# Single replacements in a nanobody against a cyanobacterial nucleotidyl transferase domain protein

The target was a polymerase nucleotidyl transferase domain-containing protein from Cyanobacteriota. The site spanned helices, strands and loops, and combined acidic and basic side chains with exposed hydrophobic ones.

Target sequence: MIPFSQIQAFSQQIAERFEPERIILFGSYACGEPNKNSDVDLLVILPFEELPVHKAIEIRQRVPATFPLDLIARTPEQIQQRLEMGDFFIQDILNNGQVLYEAHHSRMD

Starting binder, a nanobody (VHH) of 114 residues: QVQLVESGGGLVQAEGSLRLSCLVSGDYSYVHSMGWYRQAPGKQREFVARIYYGDDTNYADSVRGRFTISKDNSKKTLYLQMGSLQPEDTAVYYCRLLKDGIYWGQGTQVTVSS

Here is the predicted structure of the unmutated complex.
Amino acid sequence: MIPFSQIQAFSQQIAERFEPERIILFGSYACGEPNKNSDVDLLVILPFEELPVHKAIEIRQRVPATFPLDLIARTPEQIQQRLEMGDFFIQDILNNGQVLYEAHHSRMD
Amino acid sequence: QVQLVESGGGLVQAEGSLRLSCLVSGDYSYVHSMGWYRQAPGKQREFVARIYYGDDTNYADSVRGRFTISKDNSKKTLYLQMGSLQPEDTAVYYCRLLKDGIYWGQGTQVTVSS
């Protein structure tokens, strides 16, 4: 089982290099029942012009994880478009995920 | 819109090998990642291996060095080569595809006898 502090430190490295709007943890680590072999699922929301799969490759290459990771990248516009279409996958991430980083909103603790 | 069908499971003796296949039908463009998960009776489904669009891979520690994930984009097929199988690898193996959502196959049974 990967310590949450390690996941949070990893998200901070992404935030430092890519300046995203948000990084959201989803899947089993966000829903509270991970096991030793659970992977970490992240949604990184940031502006970019390339295909999402290419941006995800760049992030993984520049911020290598030491744990099993599934990372997806989306632009804010792509998120909004999918929400307007009723995309339950994106809705679930936004409603039930855990925000690890958000621009303009610093933690108070 | 995307369907996944696993095959290649069966009964094998300990230390044996199997190769699982997962055929993707439907829209195969820009698949973010594909992977294998497994679920033994009475346990939670667990990650086994993943291959990304860029061909980089991840493995669970319990299978690293014994299993190899690969894909053939021209055949729209994901593979899992399983070697040095142990009774603890007995499970239903599921193919997972991440694209515009998460897609799962129906699973294929792998049984490793001692």
């Amino acid at each position: 089982m990967i310590p949450f502090s390690q996941i949070q430190a990893f998200s901070q490295q992404i935030a430092e290099r890519f300046e995203p709007e948000r990084i959201i943890l989803f899947g089993s680590y966000a829903c509270g029942e991970p096991n030793k072999n659970s992977d970490v699922d992240l949604l990184v929301i940031l502006p970019f012009e390339e295909l999402p799969v290419h941006k995800a490759i760049e992030i993984r290459q520049r911020v290598p994880a030491t744990f099993p990771l599934d990372l997806i990248a989306r632009t804010p516009e792509q998120i909004q478009q999918r929400l307007e279409m009723g995309d339950f996958f994106i809705q679930d991430i936004l409603n039930n995920g855990q925000v690890l980083y958000e621009a303009h909103h610093s933690r108070m603790d | 819109q995307v369907q996944l069908v696993e095959s290649g499971g069966g009964l094998v003796q300990a230390e044996g090998s199997l190769r699982l296949s997962c055929l993707v039908s439907g829209d195969y463009s820009y698949v973010h990642s594909m992977g294998w998960y497994r679920q033994a009776p009475g346990k939670q489904r667990e990650f086994v291996a993943r291959i990304y669009y860029g061909d980089d891979t991840n493995y669970a520690d319990s299978v690293r060095g014994r299993f190899t994930i690969s894909k053939d984009n021209s055949k729209k097929t994901l593979y899992l080569q399983m070697g040095s199988l142990q009774p603890e690898d007995t499970a239903v193996y599921y193919c997972r595809l991440l694209k515009d959502g998460i897609y799962w196959g129906q699973g294929t049974q792998v049984t490793v006898s001692s």

All structures and binding outcomes described here were predicted by computer, and none was measured. Residues are numbered sequentially along each chain, without an antibody numbering scheme.

In the starting model, the nanobody's first complementarity-determining region (CDR1) lay against target Leu51, Val53 and Ile72. CDR2 reached from the target's acidic Asp39 and Asp70 to its helical Ile57 and Arg60, while CDR3 met target Asp70, Ile72, Arg74 and Phe89. The framework contacted target Asn37, Asp39 and Pro68. Each mutant carried one replacement in the binder and was compared with its parent, the best design up to that point.

## p.Leu98Val

After p.Leu98Val in CDR3, the binder was predicted to bind far more loosely. Leu98 had rested against target Asp70, Ile72 and Phe89, whereas the mutant could not be placed reliably. Valine is also hydrophobic, but it is shorter and branches closer to the backbone, so it may have been unable to fill the same space. Leucine was kept.

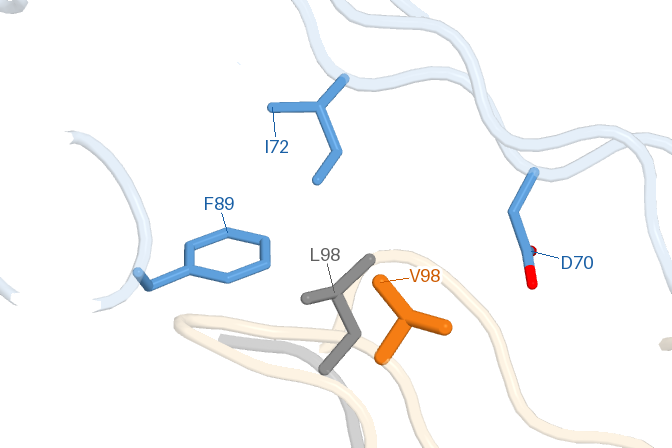
Binder p.Leu98Val, with the old side chain in gray, the new one in orange, and target Asp70, Ile72 and Phe89 in blue. These views use one predicted model apiece and draw its polar contacts as dashes; a bond that most other predictions lack is treated as absent in the text.

## p.Gly54Ser

As a result of p.Gly54Ser in CDR2, predicted affinity decreased. Gly54 had only grazed target Ile57, and the serine mutant gave no dependable model of the complex. The contacts did not explain the loss, and the parent was retained.

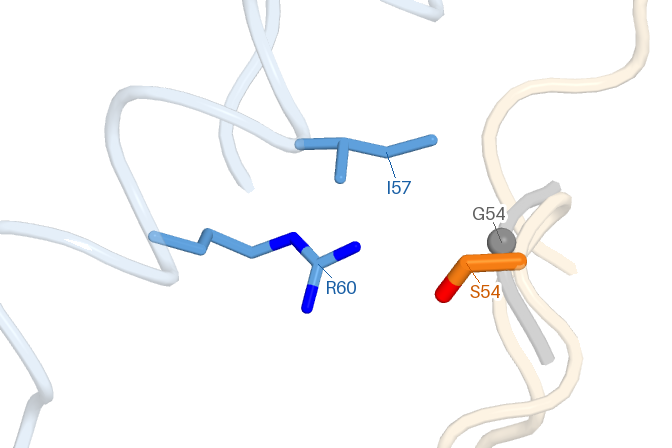
Binder p.Gly54Ser with target Ile57 and Arg60.

## p.Gly54Asn

Compared with the parent, p.Gly54Asn had the advantage in predicted binding. Where glycine had scarcely reached target Ile57, Asn54 packed against it and hydrogen-bonded to target Arg60. Asparagine extends farther than serine, and its amide oxygen can accept a hydrogen bond from arginine, which may explain why the two polar replacements fared differently. This mutant became the parent.

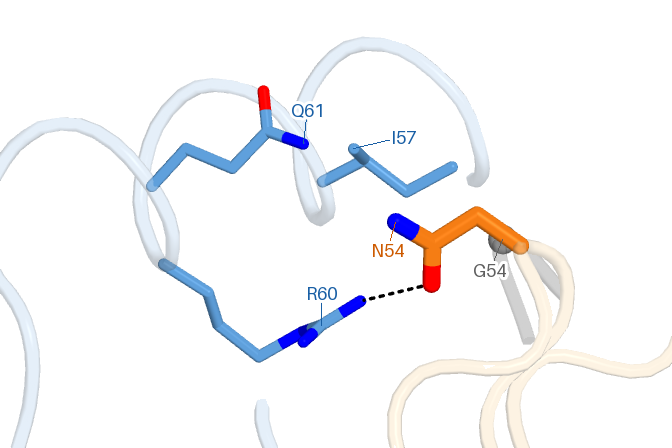
Binder p.Gly54Asn with target Ile57, Arg60 and Gln61.

## p.Lys99Ala

With p.Lys99Ala in CDR3, the binder was expected to bind much more weakly. Lys99 had hydrogen-bonded to target Arg74 through its own backbone, which alanine could in principle also do. Yet the mutant's position on the target was uncertain, a result that this contact did not account for. Lysine stayed.

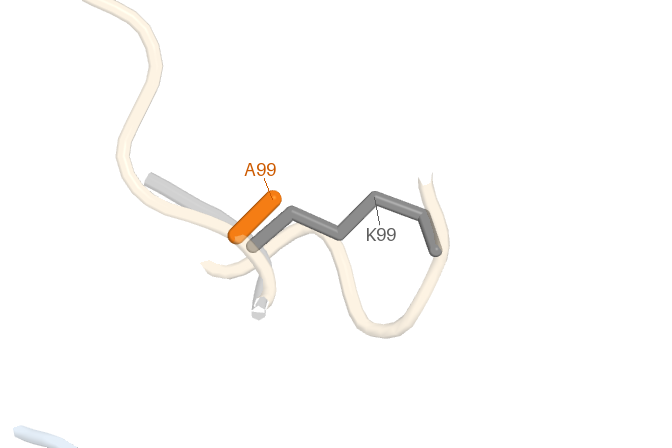
The old and new binder side chains of p.Lys99Ala.

## p.Tyr30Asp

The CDR1 replacement p.Tyr30Asp lowered computed affinity. The tyrosine had lain against target Leu51 and Val53, whereas aspartate only brushed Val53. A short, charged side chain was probably a poor substitute for an aromatic ring on this hydrophobic patch, and it was not carried forward.

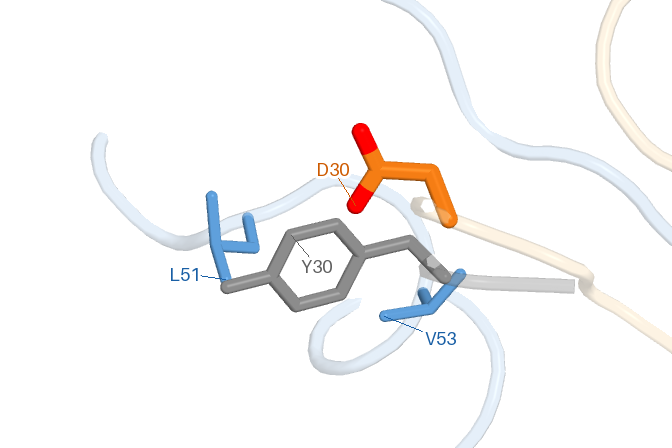
Binder p.Tyr30Asp with target Leu51 and Val53.

## p.Ile102Ala

Against p.Ile102Ala in CDR3, the parent held a large advantage in predicted binding. Ile102 had packed against target Phe89, and no trustworthy arrangement emerged for the mutant. Trimming the side chain to a methyl group presumably removed the nonpolar surface that met the ring. The parent was unchanged.

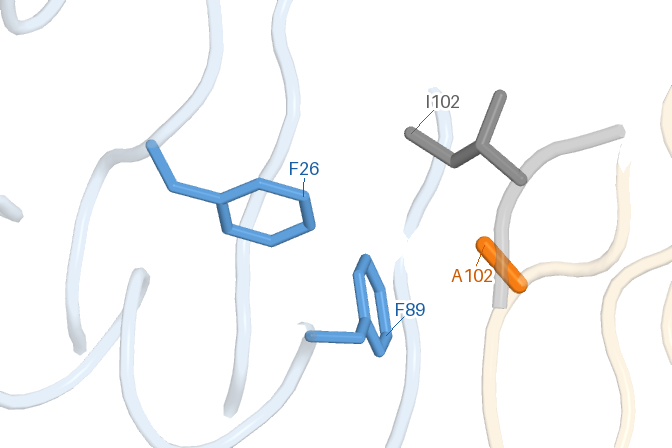
Binder p.Ile102Ala with target Phe26 and Phe89.

## p.Tyr53Arg

After p.Tyr53Arg in CDR2, modelled binding was far looser. Binder Tyr53 had covered the target's helical Val53 and Ile57, but the mutant had no well-defined placement. These aliphatic residues offer nothing to balance a positive charge and probably suited the ring better. Tyrosine was retained.

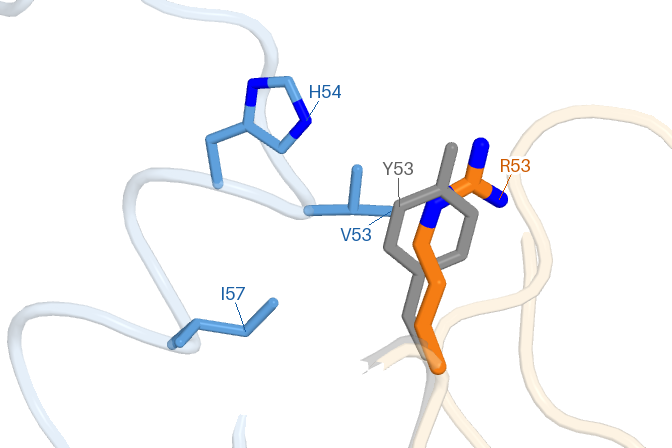
Binder p.Tyr53Arg with target Val53, His54 and Ile57.

## p.Ile102Asn

Predicted affinity fell sharply as a result of p.Ile102Asn. The isoleucine's contact with target Phe89 again gave way to an unreliable model. Asparagine is closer to isoleucine in size than alanine is, but it is polar, so the two mutants together suggested a need for both bulk and hydrophobicity. Ile102 remained.

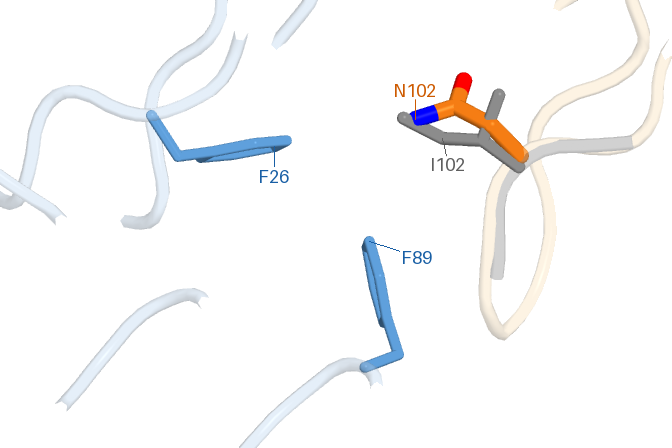
Binder p.Ile102Asn, superimposed on the parent's pose, with target Phe26 and Phe89.

## p.Tyr52Arg

Between p.Tyr52Arg and the parent, the binding prediction strongly favored the parent. Tyr52 in CDR2 had leaned on target Arg60 and hydrogen-bonded to the backbone of target Leu69. The mutant could not be positioned with confidence, perhaps because it removed the ring and brought a positive charge close to that of Arg60. It was set aside.

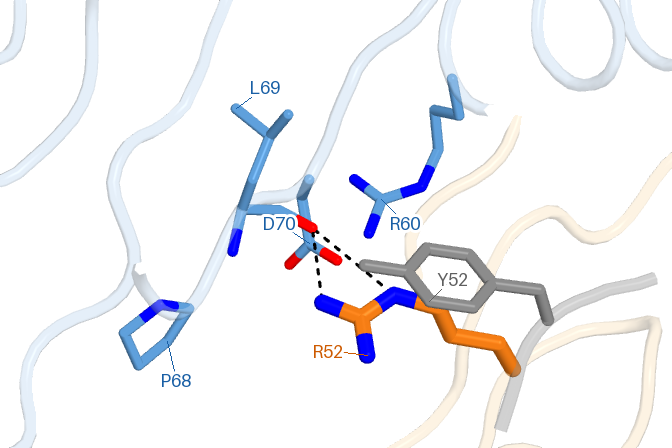
Binder p.Tyr52Arg with target Arg60, Pro68, Leu69 and Asp70.

## p.Lys99Ser

Following p.Lys99Ser, the binder was predicted to hold the target far less tightly. As with alanine, no convincing complex emerged, and the parent's backbone bond to target Arg74 did not explain why. Lysine may have influenced the shape of the loop or the overall charge, and it was again kept.

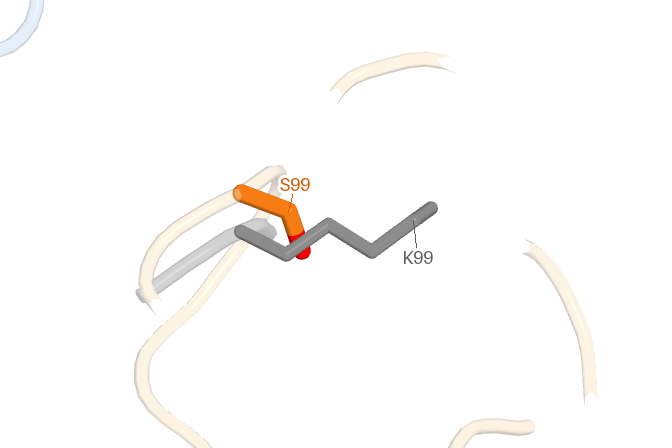
The old and new binder side chains of p.Lys99Ser.

## p.His32Asn

As a result of p.His32Asn in CDR1, predicted affinity increased. In the parent, His32 had packed against target Pro52, Val53 and Ile72. Asn32 kept the Ile72 contact and formed hydrogen bonds to target Asp70 and the backbone of target Leu71. Elsewhere, binder Tyr53 lost its packing against target Ile57.

An amide can both donate and accept hydrogen bonds, and its fit to the target strand apparently outweighed the lost packing. This mutant, carrying Asn32 and Asn54, became the parent.

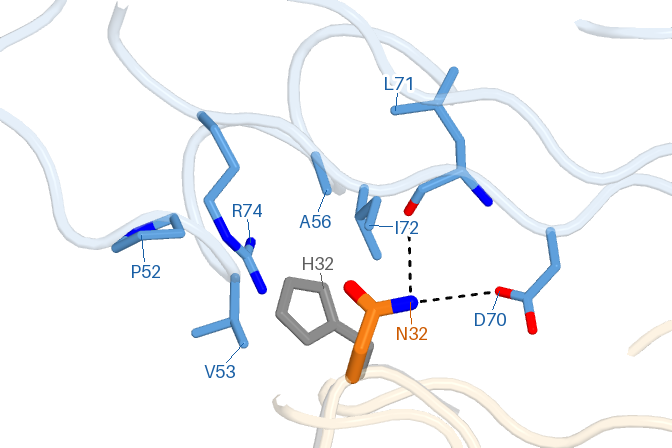
Binder p.His32Asn with target Pro52, Val53, Ala56, Asp70, Leu71, Ile72 and Arg74.

## p.Arg50Lys

Set against p.Arg50Lys in CDR2, the parent had the better predicted binding. Lysine preserved the salt bridges to target Asp39 and Asp70 and the hydrogen bond to the backbone of target Leu69, but no longer packed against Asp39. Binder Asn32 also lost its bond to Asp70, although binder Tyr53 regained target Ile57. Arginine's broad, flat guanidinium group may have organized this acidic region better than charge alone could. Arg50 was kept.

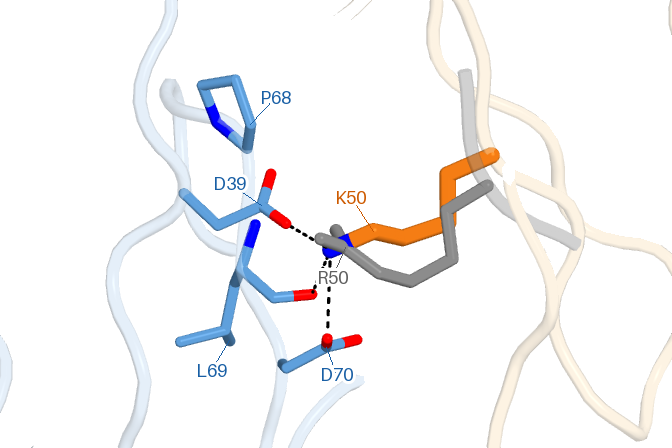
Binder p.Arg50Lys with target Asp39, Pro68, Leu69 and Asp70.

## p.Asn58Thr

After p.Asn58Thr in CDR2, the binder was expected to bind about as before. Asn58 had made only glancing contact with target Pro68 and Leu69, and threonine made no consistent contact, while binder Tyr53 again met target Ile57. There was probably little to lose at this peripheral position, and the parent stood.

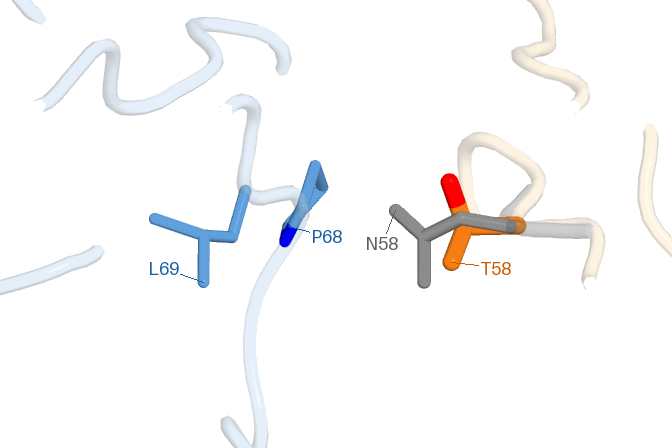
Binder p.Asn58Thr with target Pro68 and Leu69.

## p.Asn58Tyr

Computed affinity held roughly steady with p.Asn58Tyr. Unlike asparagine, tyrosine hydrogen-bonded to the target backbone at Thr66 and Phe67 and packed against Phe67 and Pro68. Binder Tyr53 recovered target Ile57, but binder Arg50 lost its packing against target Asp39. These changes may have offset one another, since the added contacts brought no clear predicted gain. Asn58 stayed.

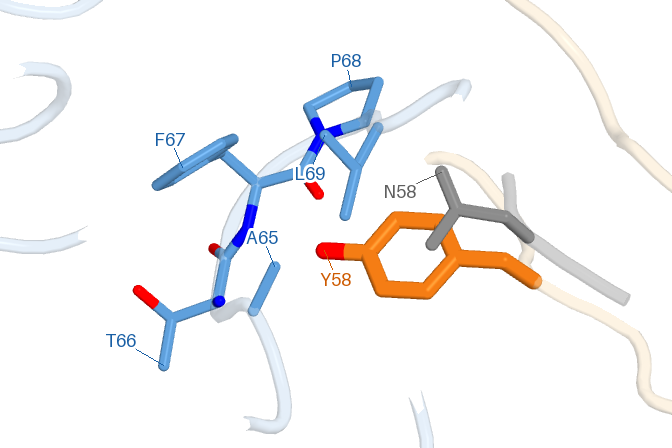
Binder p.Asn58Tyr with target Ala65, Thr66, Phe67, Pro68 and Leu69.

## p.Asn32Asp

In predicted binding, p.Asn32Asp fell far behind the parent. Aspartate still touched target Ile72 and gained a salt bridge to target Arg74, but the hydrogen bonds to target Asp70 and the Leu71 backbone disappeared. Although similar to asparagine in shape, its charged side chain cannot donate hydrogen bonds, and it was probably repelled by Asp70. Asn32 was retained.

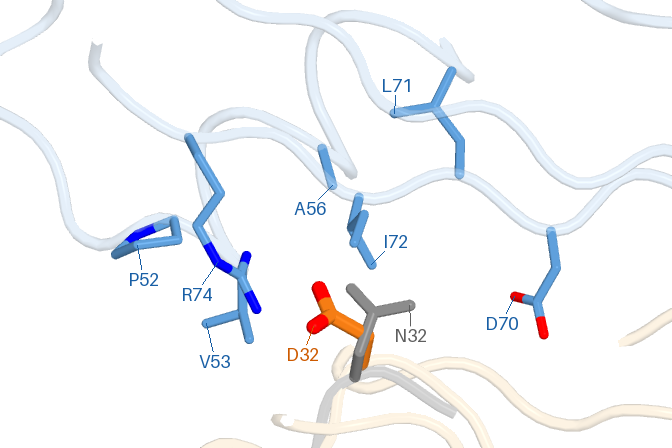
Binder p.Asn32Asp with target Pro52, Val53, Ala56, Asp70, Leu71, Ile72 and Arg74.

## p.Asn54Asp

After p.Asn54Asp, modelled binding was essentially unchanged. Packing against target Ile57 persisted, and the hydrogen bond to target Arg60 became a salt bridge. The exchange that had been costly at binder position 32 was probably tolerated here because the partner was an arginine, which can donate to either an amide or a carboxylate. The parent was kept.

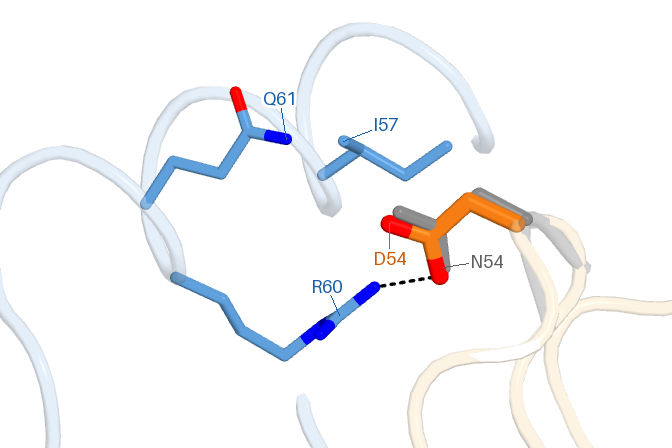
Binder p.Asn54Asp with target Ile57, Arg60 and Gln61.

## The design carrying p.His32Asn and p.Gly54Asn

The best design overall combined p.His32Asn and p.Gly54Asn. It was predicted to bind far better than the starting nanobody, and its interface was modelled with confidence.

Final sequence: QVQLVESGGGLVQAEGSLRLSCLVSGDYSYVNSMGWYRQAPGKQREFVARIYYNDDTNYADSVRGRFTISKDNSKKTLYLQMGSLQPEDTAVYYCRLLKDGIYWGQGTQVTVSS

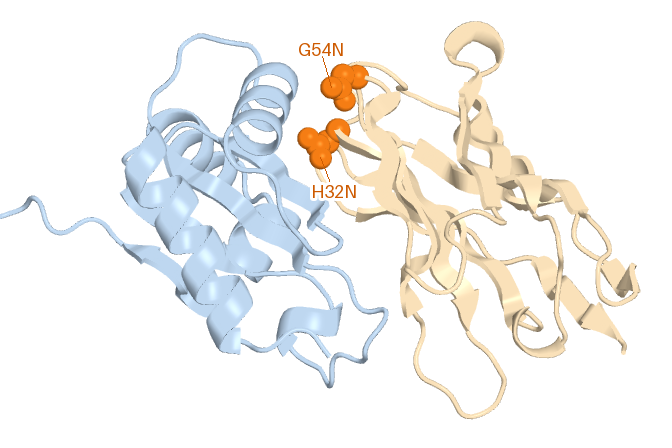
The final complex, with the target in pale blue, the binder in pale orange, and the side chains introduced by p.His32Asn and p.Gly54Asn as orange spheres.

## What the predictions favored in a binder

Around target Asp39, Asp41 and Asp70, the predictions favored positive charges and hydrogen-bond donors. Arginine was preferred to lysine at binder position 50, and asparagine to histidine or aspartate at position 32. Binder Ser33, Tyr37 and Arg96 also engaged this acidic region, although they were never varied.

The target's nonpolar patches were best matched by substantial hydrophobic or aromatic side chains: binder Tyr30 on target Leu51 and Val53, binder Tyr53 on target Val53, binder Leu98 on target Ile72 and Phe89, and binder Ile102 on target Phe26 and Phe89. Beside target Arg60, the favored binder residues were Tyr52 and either asparagine or aspartate at position 54. Position 58 tolerated both threonine and tyrosine, whereas Lys99 was best left in place, for reasons that remained unclear.

The predictions argued against shortening binder Leu98 or Ile102, putting polar or charged groups on the hydrophobic patches, and placing like charges together, as with an arginine beside target Arg60 or an aspartate beside target Asp70.